# Fitting a nanobody to an archaeal DUF5611 protein

How does a binder grip a surface where oily side chains lie among lysines, arginines and acids? Covering nonpolar atoms is generally favorable, but stripping water from a charge is costly unless a partner replaces it. That is the problem posed by our target, a DUF5611 domain-containing protein from Archaea.

Here is the target: MQIQPIKRGHGKNLEGDGLRRILADVFGEEHVGESSGKYEVFYGALNPLRTWLEGKGLAVETIMKKDVDEEVARDTIKKYNQFLDRATGYTAKERIKRARKGG

And our starting nanobody: EVQLVESGGGLVQPGRSLTLSCAASGFELEYFFEGWYRQAPGKQRELVAAIFFQLIFTADSVKGRFTISRDNAKNSIYLQMNSLRPEDTALYYCARVDDFVDDDEDIVWGQGTQVTVSS

The predicted pose of the binder on its target:
Amino acid sequence: MQIQPIKRGHGKNLEGDGLRRILADVFGEEHVGESSGKYEVFYGALNPLRTWLEGKGLAVETIMKKDVDEEVARDTIKKYNQFLDRATGYTAKERIKRARKGG
Amino acid sequence: EVQLVESGGGLVQPGRSLTLSCAASGFELEYFFEGWYRQAPGKQRELVAAIFFQLIFTADSVKGRFTISRDNAKNSIYLQMNSLRPEDTALYYCARVDDFVDDDEDIVWGQGTQVTVSS
Repeated sequence: MQIQPIKRGHGKNLEGDGLRRILADVFGEEHVGESSGKYEVFYGALNPLRTWLEGKGLAVETIMKKDVDEEVARDTIKKYNQFLDRATGYTAKERIKRARKGG
Repeated sequence: EVQLVESGGGLVQPGRSLTLSCAASGFELEYFFEGWYRQAPGKQRELVAAIFFQLIFTADSVKGRFTISRDNAKNSIYLQMNSLRPEDTALYYCARVDDFVDDDEDIVWGQGTQVTVSS
């Protein structure tokens, strides 16, 4: 499990059904499930992505299939990053930079 | 400071094996896309193998011969290279990359480690 920081002032976009709507927009409604206030996505190589609001951050648990076609893998990674961009308010580049403190 | 340090290159005969290592500091490899790239003289740098969580890519030219792996406890990735051929001769780089990256995105590169396959 990883807690992604959410950009100041962006958290209101996730309130109510906001997180679910981002997941549905990125991955497709048919691939998004909910259980006990947490969302699950089975899409492409994701098996699954689990995500929910945790305090002031975004909780993310990611399990991926190992053996998928390159096209499927690239699409999965692209959508995973699109989701994080929209959910956190940070670009992938910004998230990598902020993760330096994890070392 | 974010750093990637490659090791394990050398001069080997065709058909032999080498293991390349890449140690990361300043970030945790588990959560990012990392890979091995290579560049032969006069050629463009090409992806050899990559890993993201459980997801593994291997270039067709080395599939079945090269295997990427990650050890999260050591914060390191490896490239096991078997059945080496003269065409595998190149400078091998470890890199942290984003698959959305166009030519202008930040990539963290190591210094590279030379692999030379020659009789």

Every structure and outcome here is computed rather than measured. Numbering runs sequentially along each chain, without an antibody scheme. Edits are always in the binder, and I flag target residues as such.

## Asn31 and Ile33

We assess asparagine in place of Tyr31 and isoleucine in place of Phe33; the mutant is predicted to perform like the starting design. In CDR1, the first binding loop, Asn31 trades packing against target Gln2 for a hydrogen bond, while Ile33 still meets target Ile77. Neither ring seems essential, but we keep the original.

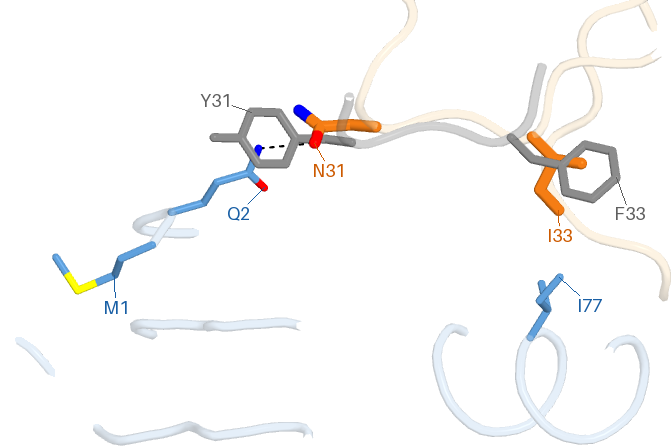
Asn31 and Ile33 near target Gln2 and Ile77, with old side chains gray, new ones orange and target residues blue. Throughout, dashed lines are the polar contacts of just the one model drawn; some don't hold up in repeat predictions, and the text doesn't count them.

## Ile27 and Asp33

With isoleucine in place of Phe27 and aspartate in place of Phe33, predicted binding falls far below the starting design's. No reliable pose emerges. Phe27 only grazes target Ala99, so I suspect the charge introduced beside nonpolar target Ile77.

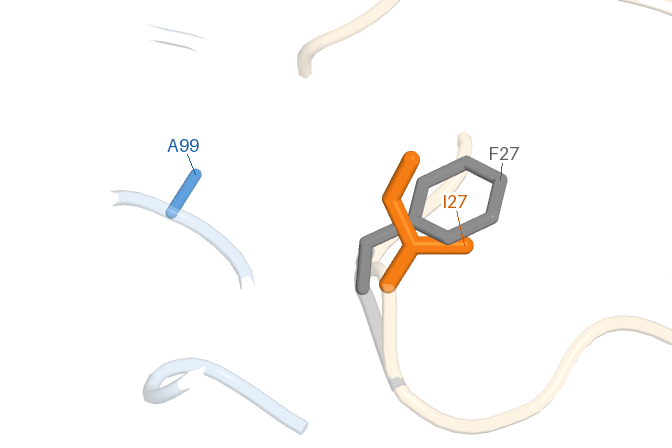
Ile27 near target Ala99, overlaid on the earlier pose.

## Tyr26 and Ile100

Basically, tyrosine in place of Gly26 and isoleucine in place of Phe100 push predicted binding sharply downward. The binder's placement becomes uncertain. Removing a CDR3 ring from target Ile77 could hurt, as could losing a flexible CDR1 glycine.

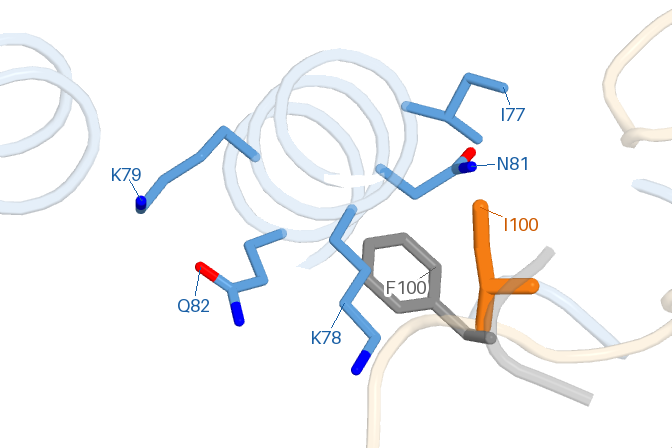
Ile100 with target Ile77, Lys78 and Asn81.

## Ile32 and Lys99

As for isoleucine in place of Phe32 and lysine in place of Asp99, modelled binding ends up far worse, without a trustworthy pose. Phe32 rests against target Ile96 and Ala99, whereas Asp99 has no steady partner, making the lost ring my first suspect.

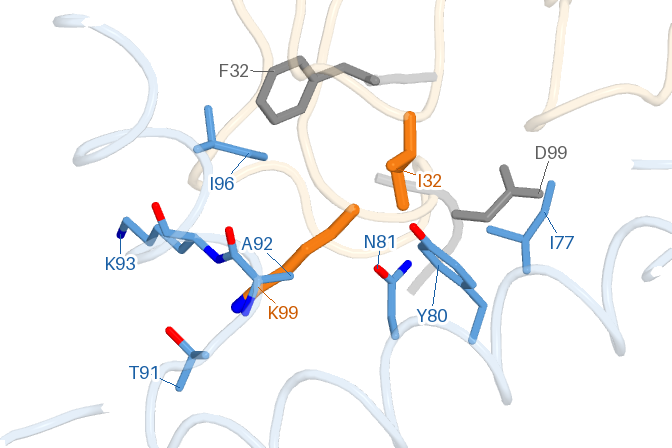
Ile32 and Lys99 overlaid on the earlier pose, with target Tyr80, Asn81 and Ile96.

## Asn31 and Ala33

We assess asparagine in place of Tyr31 and alanine in place of Phe33; this mutant is predicted to outperform the starting design. Asn31 both hydrogen-bonds to and lies against target Gln2, and Ala33 still reaches target Ile77. Elsewhere, binder Phe27 gains target Ile96.

Only position 33 differs from our first mutant, so alanine beats isoleucine here, perhaps because a small nonpolar group lets neighboring residues settle. We carry both edits forward.

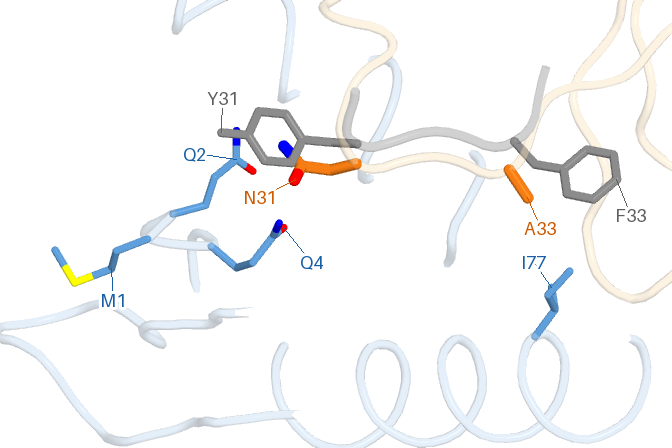
Asn31 and Ala33 with target Gln2 and Ile77.

## Ser54 and Asp107

With serine in place of Gln54 and aspartate in place of Ile107, the modelled binder appears to underperform the best design so far. In CDR2, serine keeps the hydrogen bond to target Met64's backbone but loses glutamine's packing, a plausible cost of shortening. Position 107 has no stable contact either way.

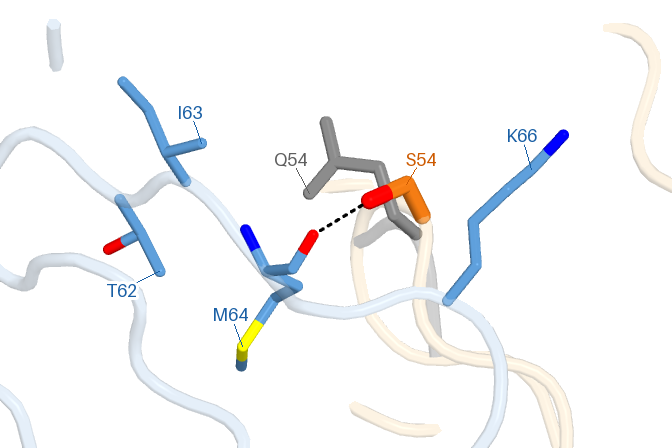
Ser54 beside target Met64 and Lys66.

## Gln28, Phe55, Arg57 and Ile101

Together, glutamine in place of Glu28, phenylalanine in place of Leu55, arginine in place of Phe57 and isoleucine in place of Val101 push predicted binding steeply downward. Leu55 nestles among target Ala45, Met64, Val68 and Ala73, where a ring may not fit. Without a dependable pose, that remains a guess.

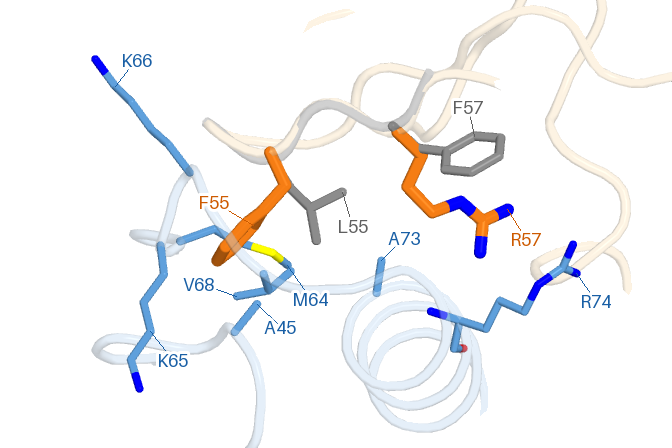
Phe55 and Arg57 overlaid on the earlier pose, near target Met64, Val68 and Ala73.

## Leu31, His53, Tyr55 and Ser56

As for leucine in place of Asn31, histidine in place of Phe53, tyrosine in place of Leu55 and serine in place of Ile56, computed binding ends up much worse. The pose is unresolved. Leucine cannot reproduce the hydrogen bond to target Gln2, and the more polar CDR2 may suit target Met64 poorly.

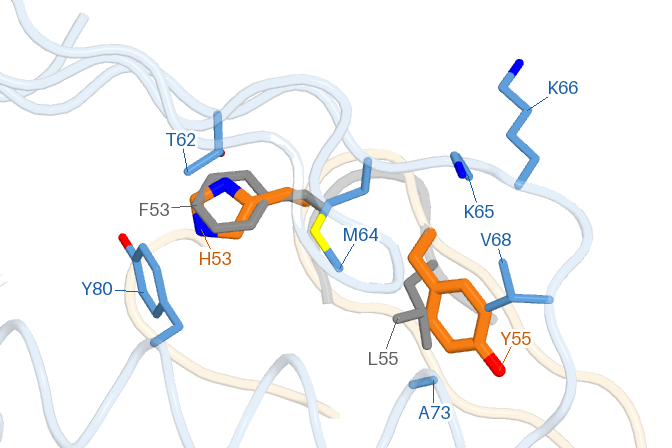
Tyr55 and His53 with target Met64, Ala73 and Tyr80.

## Leu52, Tyr53, Leu56 and Leu57

We assess tyrosine in place of Phe53 and leucines in place of Phe52, Ile56 and Phe57; the mutant is predicted to outperform the best design so far. Tyr53 stays against target Thr62 and Met64 and adds a hydrogen bond to target Tyr80. Leu52 preserves contact with target Met64, Ile77 and Tyr80. Leu57 extends from target Glu70 to Ala73 and Arg74, while Leu56 merely brushes the surface.

The added hydroxyl and the more pliable leucines may both help, but we cannot divide the credit. All four edits stay.

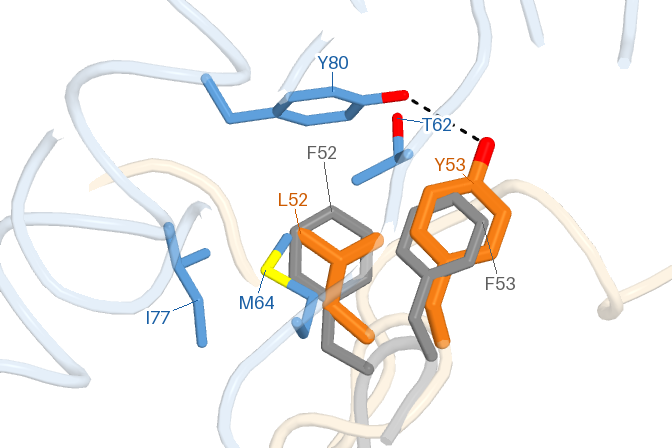
Tyr53 and Leu52 with target Thr62, Met64, Ile77 and Tyr80.

## Gln53 and Ser54

With glutamine in place of Tyr53 and serine in place of Gln54, the modelled binder falls far short of the best design so far. Gln53 loses target Tyr80, Ser54 loses the hydrogen bond to target Met64's backbone, and the pose shifts. These neighbors may anchor CDR2 together.

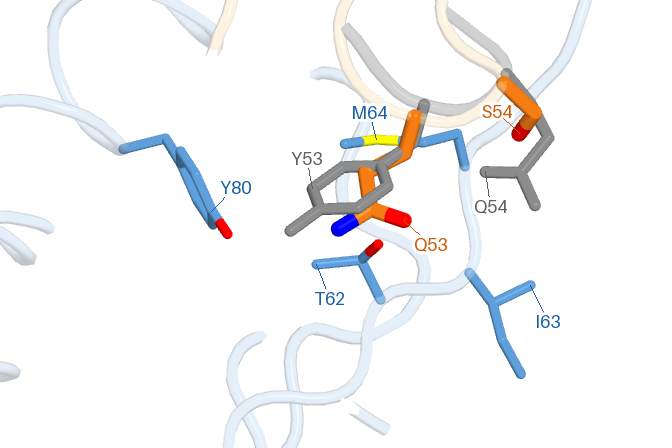
Gln53 and Ser54 with target Met64 and Tyr80.

## Asp101 and Asp105

Basically, aspartates in place of Val101 and Glu105 push predicted binding upward. Neither CDR3 position holds a steady contact before or after. Binder Glu28 now leans on target Lys101, but the contacts don't really explain the gain. We keep both edits.

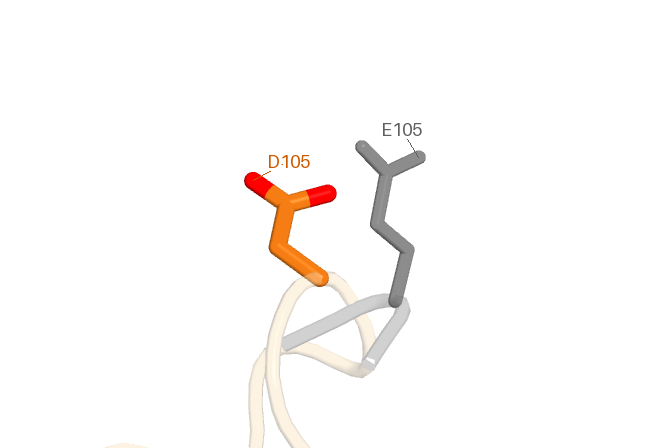
Asp105, with no target residue close enough to draw.

## Ala32, Gln53, Thr98 and Leu100

As for alanine in place of Phe32, glutamine in place of Tyr53, threonine in place of Asp98 and leucine in place of Phe100, expected binding ends up far worse. Ala32 lets go of target Arg95, Ile96 and Ala99, while Gln53 and Leu100 only skim the surface. Losing three rings probably outweighs any relief from removing an acid near target Asp85.

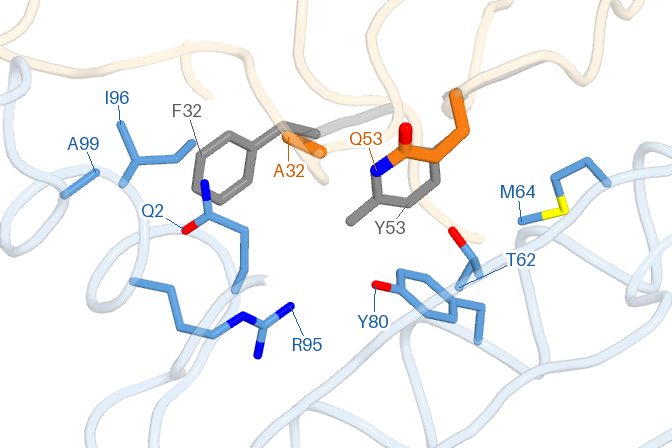
Gln53 and Ala32 with target Met64, Tyr80 and Ile96.

## Phe52 and Gln53

We assess phenylalanine in place of Leu52 and glutamine in place of Tyr53; the mutant is predicted to trail the best design so far by a wide margin. Phe52 keeps leucine's partners. Gln53 hydrogen-bonds to target Thr62 but surrenders the ring's packing and the bond to target Tyr80, the likelier cause.

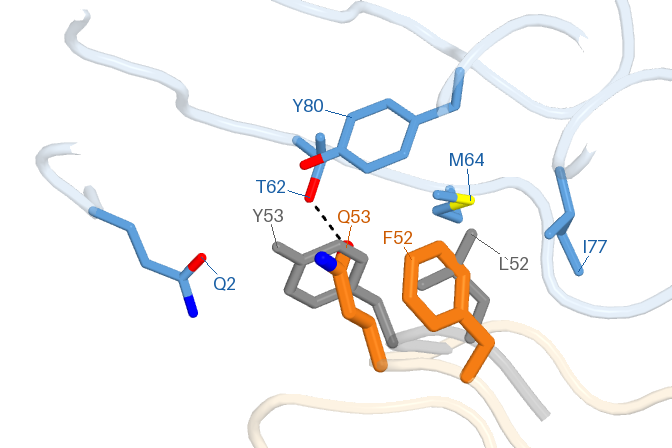
Gln53 and Phe52 with target Thr62, Met64 and Tyr80.

## Met27, Lys32, Ile52 and Arg53

With methionine in place of Phe27, lysine in place of Phe32, isoleucine in place of Leu52 and arginine in place of Tyr53, predicted binding drops drastically. No credible pose remains. Positive charges replace rings that cover target Met64 and Ile96, and Lys32 might also repel target Arg95.

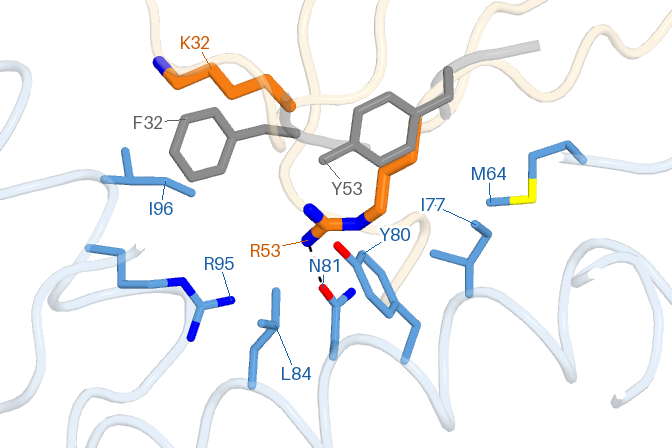
Arg53 and Lys32 with target Met64, Arg95 and Ile96.

## Thr28, Phe52, Val54 and Thr98

Together, threonines in place of Glu28 and Asp98, phenylalanine in place of Leu52 and valine in place of Gln54 push modelled binding far downward. The pose shifts. Phe52 keeps its partners, and Thr98 gains packing plus a backbone hydrogen bond to target Asn81. However, Thr28 releases target Lys101 and Val54 loses the hydrogen bond to target Met64, losses that may matter more.

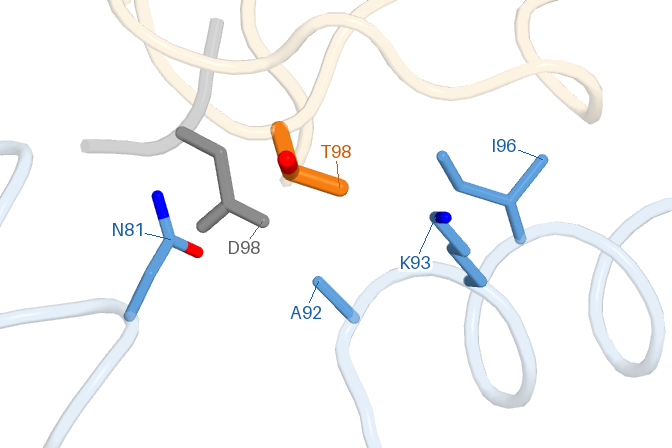
Thr98 with target Asn81, Ala92 and Ile96.

## Gln53 and Asp107

As for glutamine in place of Tyr53 and aspartate in place of Ile107, predicted binding ends up much worse. Again, a hydrogen bond to target Thr62 seems a poor substitute for the ring. Asp107 makes no lasting contact, though an indirect cost remains possible.

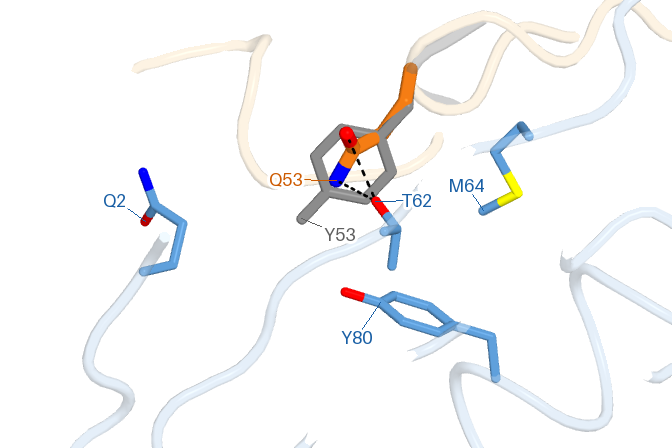
Gln53 with target Thr62, Met64 and Tyr80.

## What this target wants

The best design overall carries Asn31, Ala33, Leu52, Tyr53, Leu56, Leu57, Asp101 and Asp105. It is predicted to bind far better than the start, with moderate confidence in its interface.

Its sequence is: EVQLVESGGGLVQPGRSLTLSCAASGFELENFAEGWYRQAPGKQRELVAAILYQLLLTADSVKGRFTISRDNAKNSIYLQMNSLRPEDTALYYCARVDDFDDDDDDIVWGQGTQVTVSS

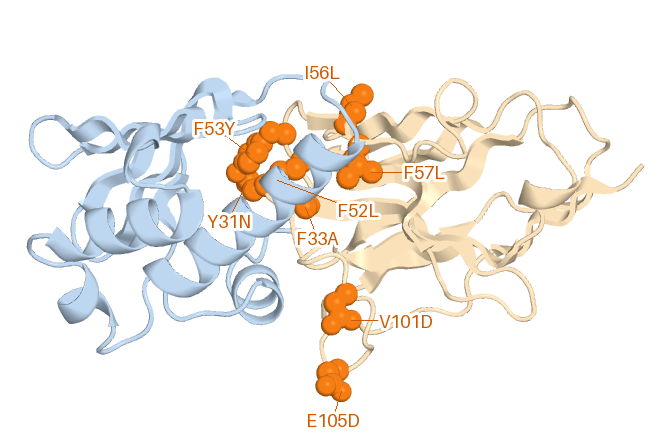
The final complex, with target pale blue, binder pale orange and changed side chains as orange spheres.

The predictions favor a largely nonpolar CDR2, with Leu52, Leu55 and Leu57 spread across target Met64, Ala73 and Ile77. They also favor hydrogen bonds that come with packing: Tyr53 to target Tyr80, and Gln54 to target Met64's backbone. Around this core, they support keeping Phe32 against target Ile96 and Phe100 against target Ile77, with a small alanine at binder position 33.

They disfavor charges facing the oily patches, rings at binder position 55, shorter side chains at 54 and losing the ring at 32 or 53. Those edits always come with others, so each warning is an inference.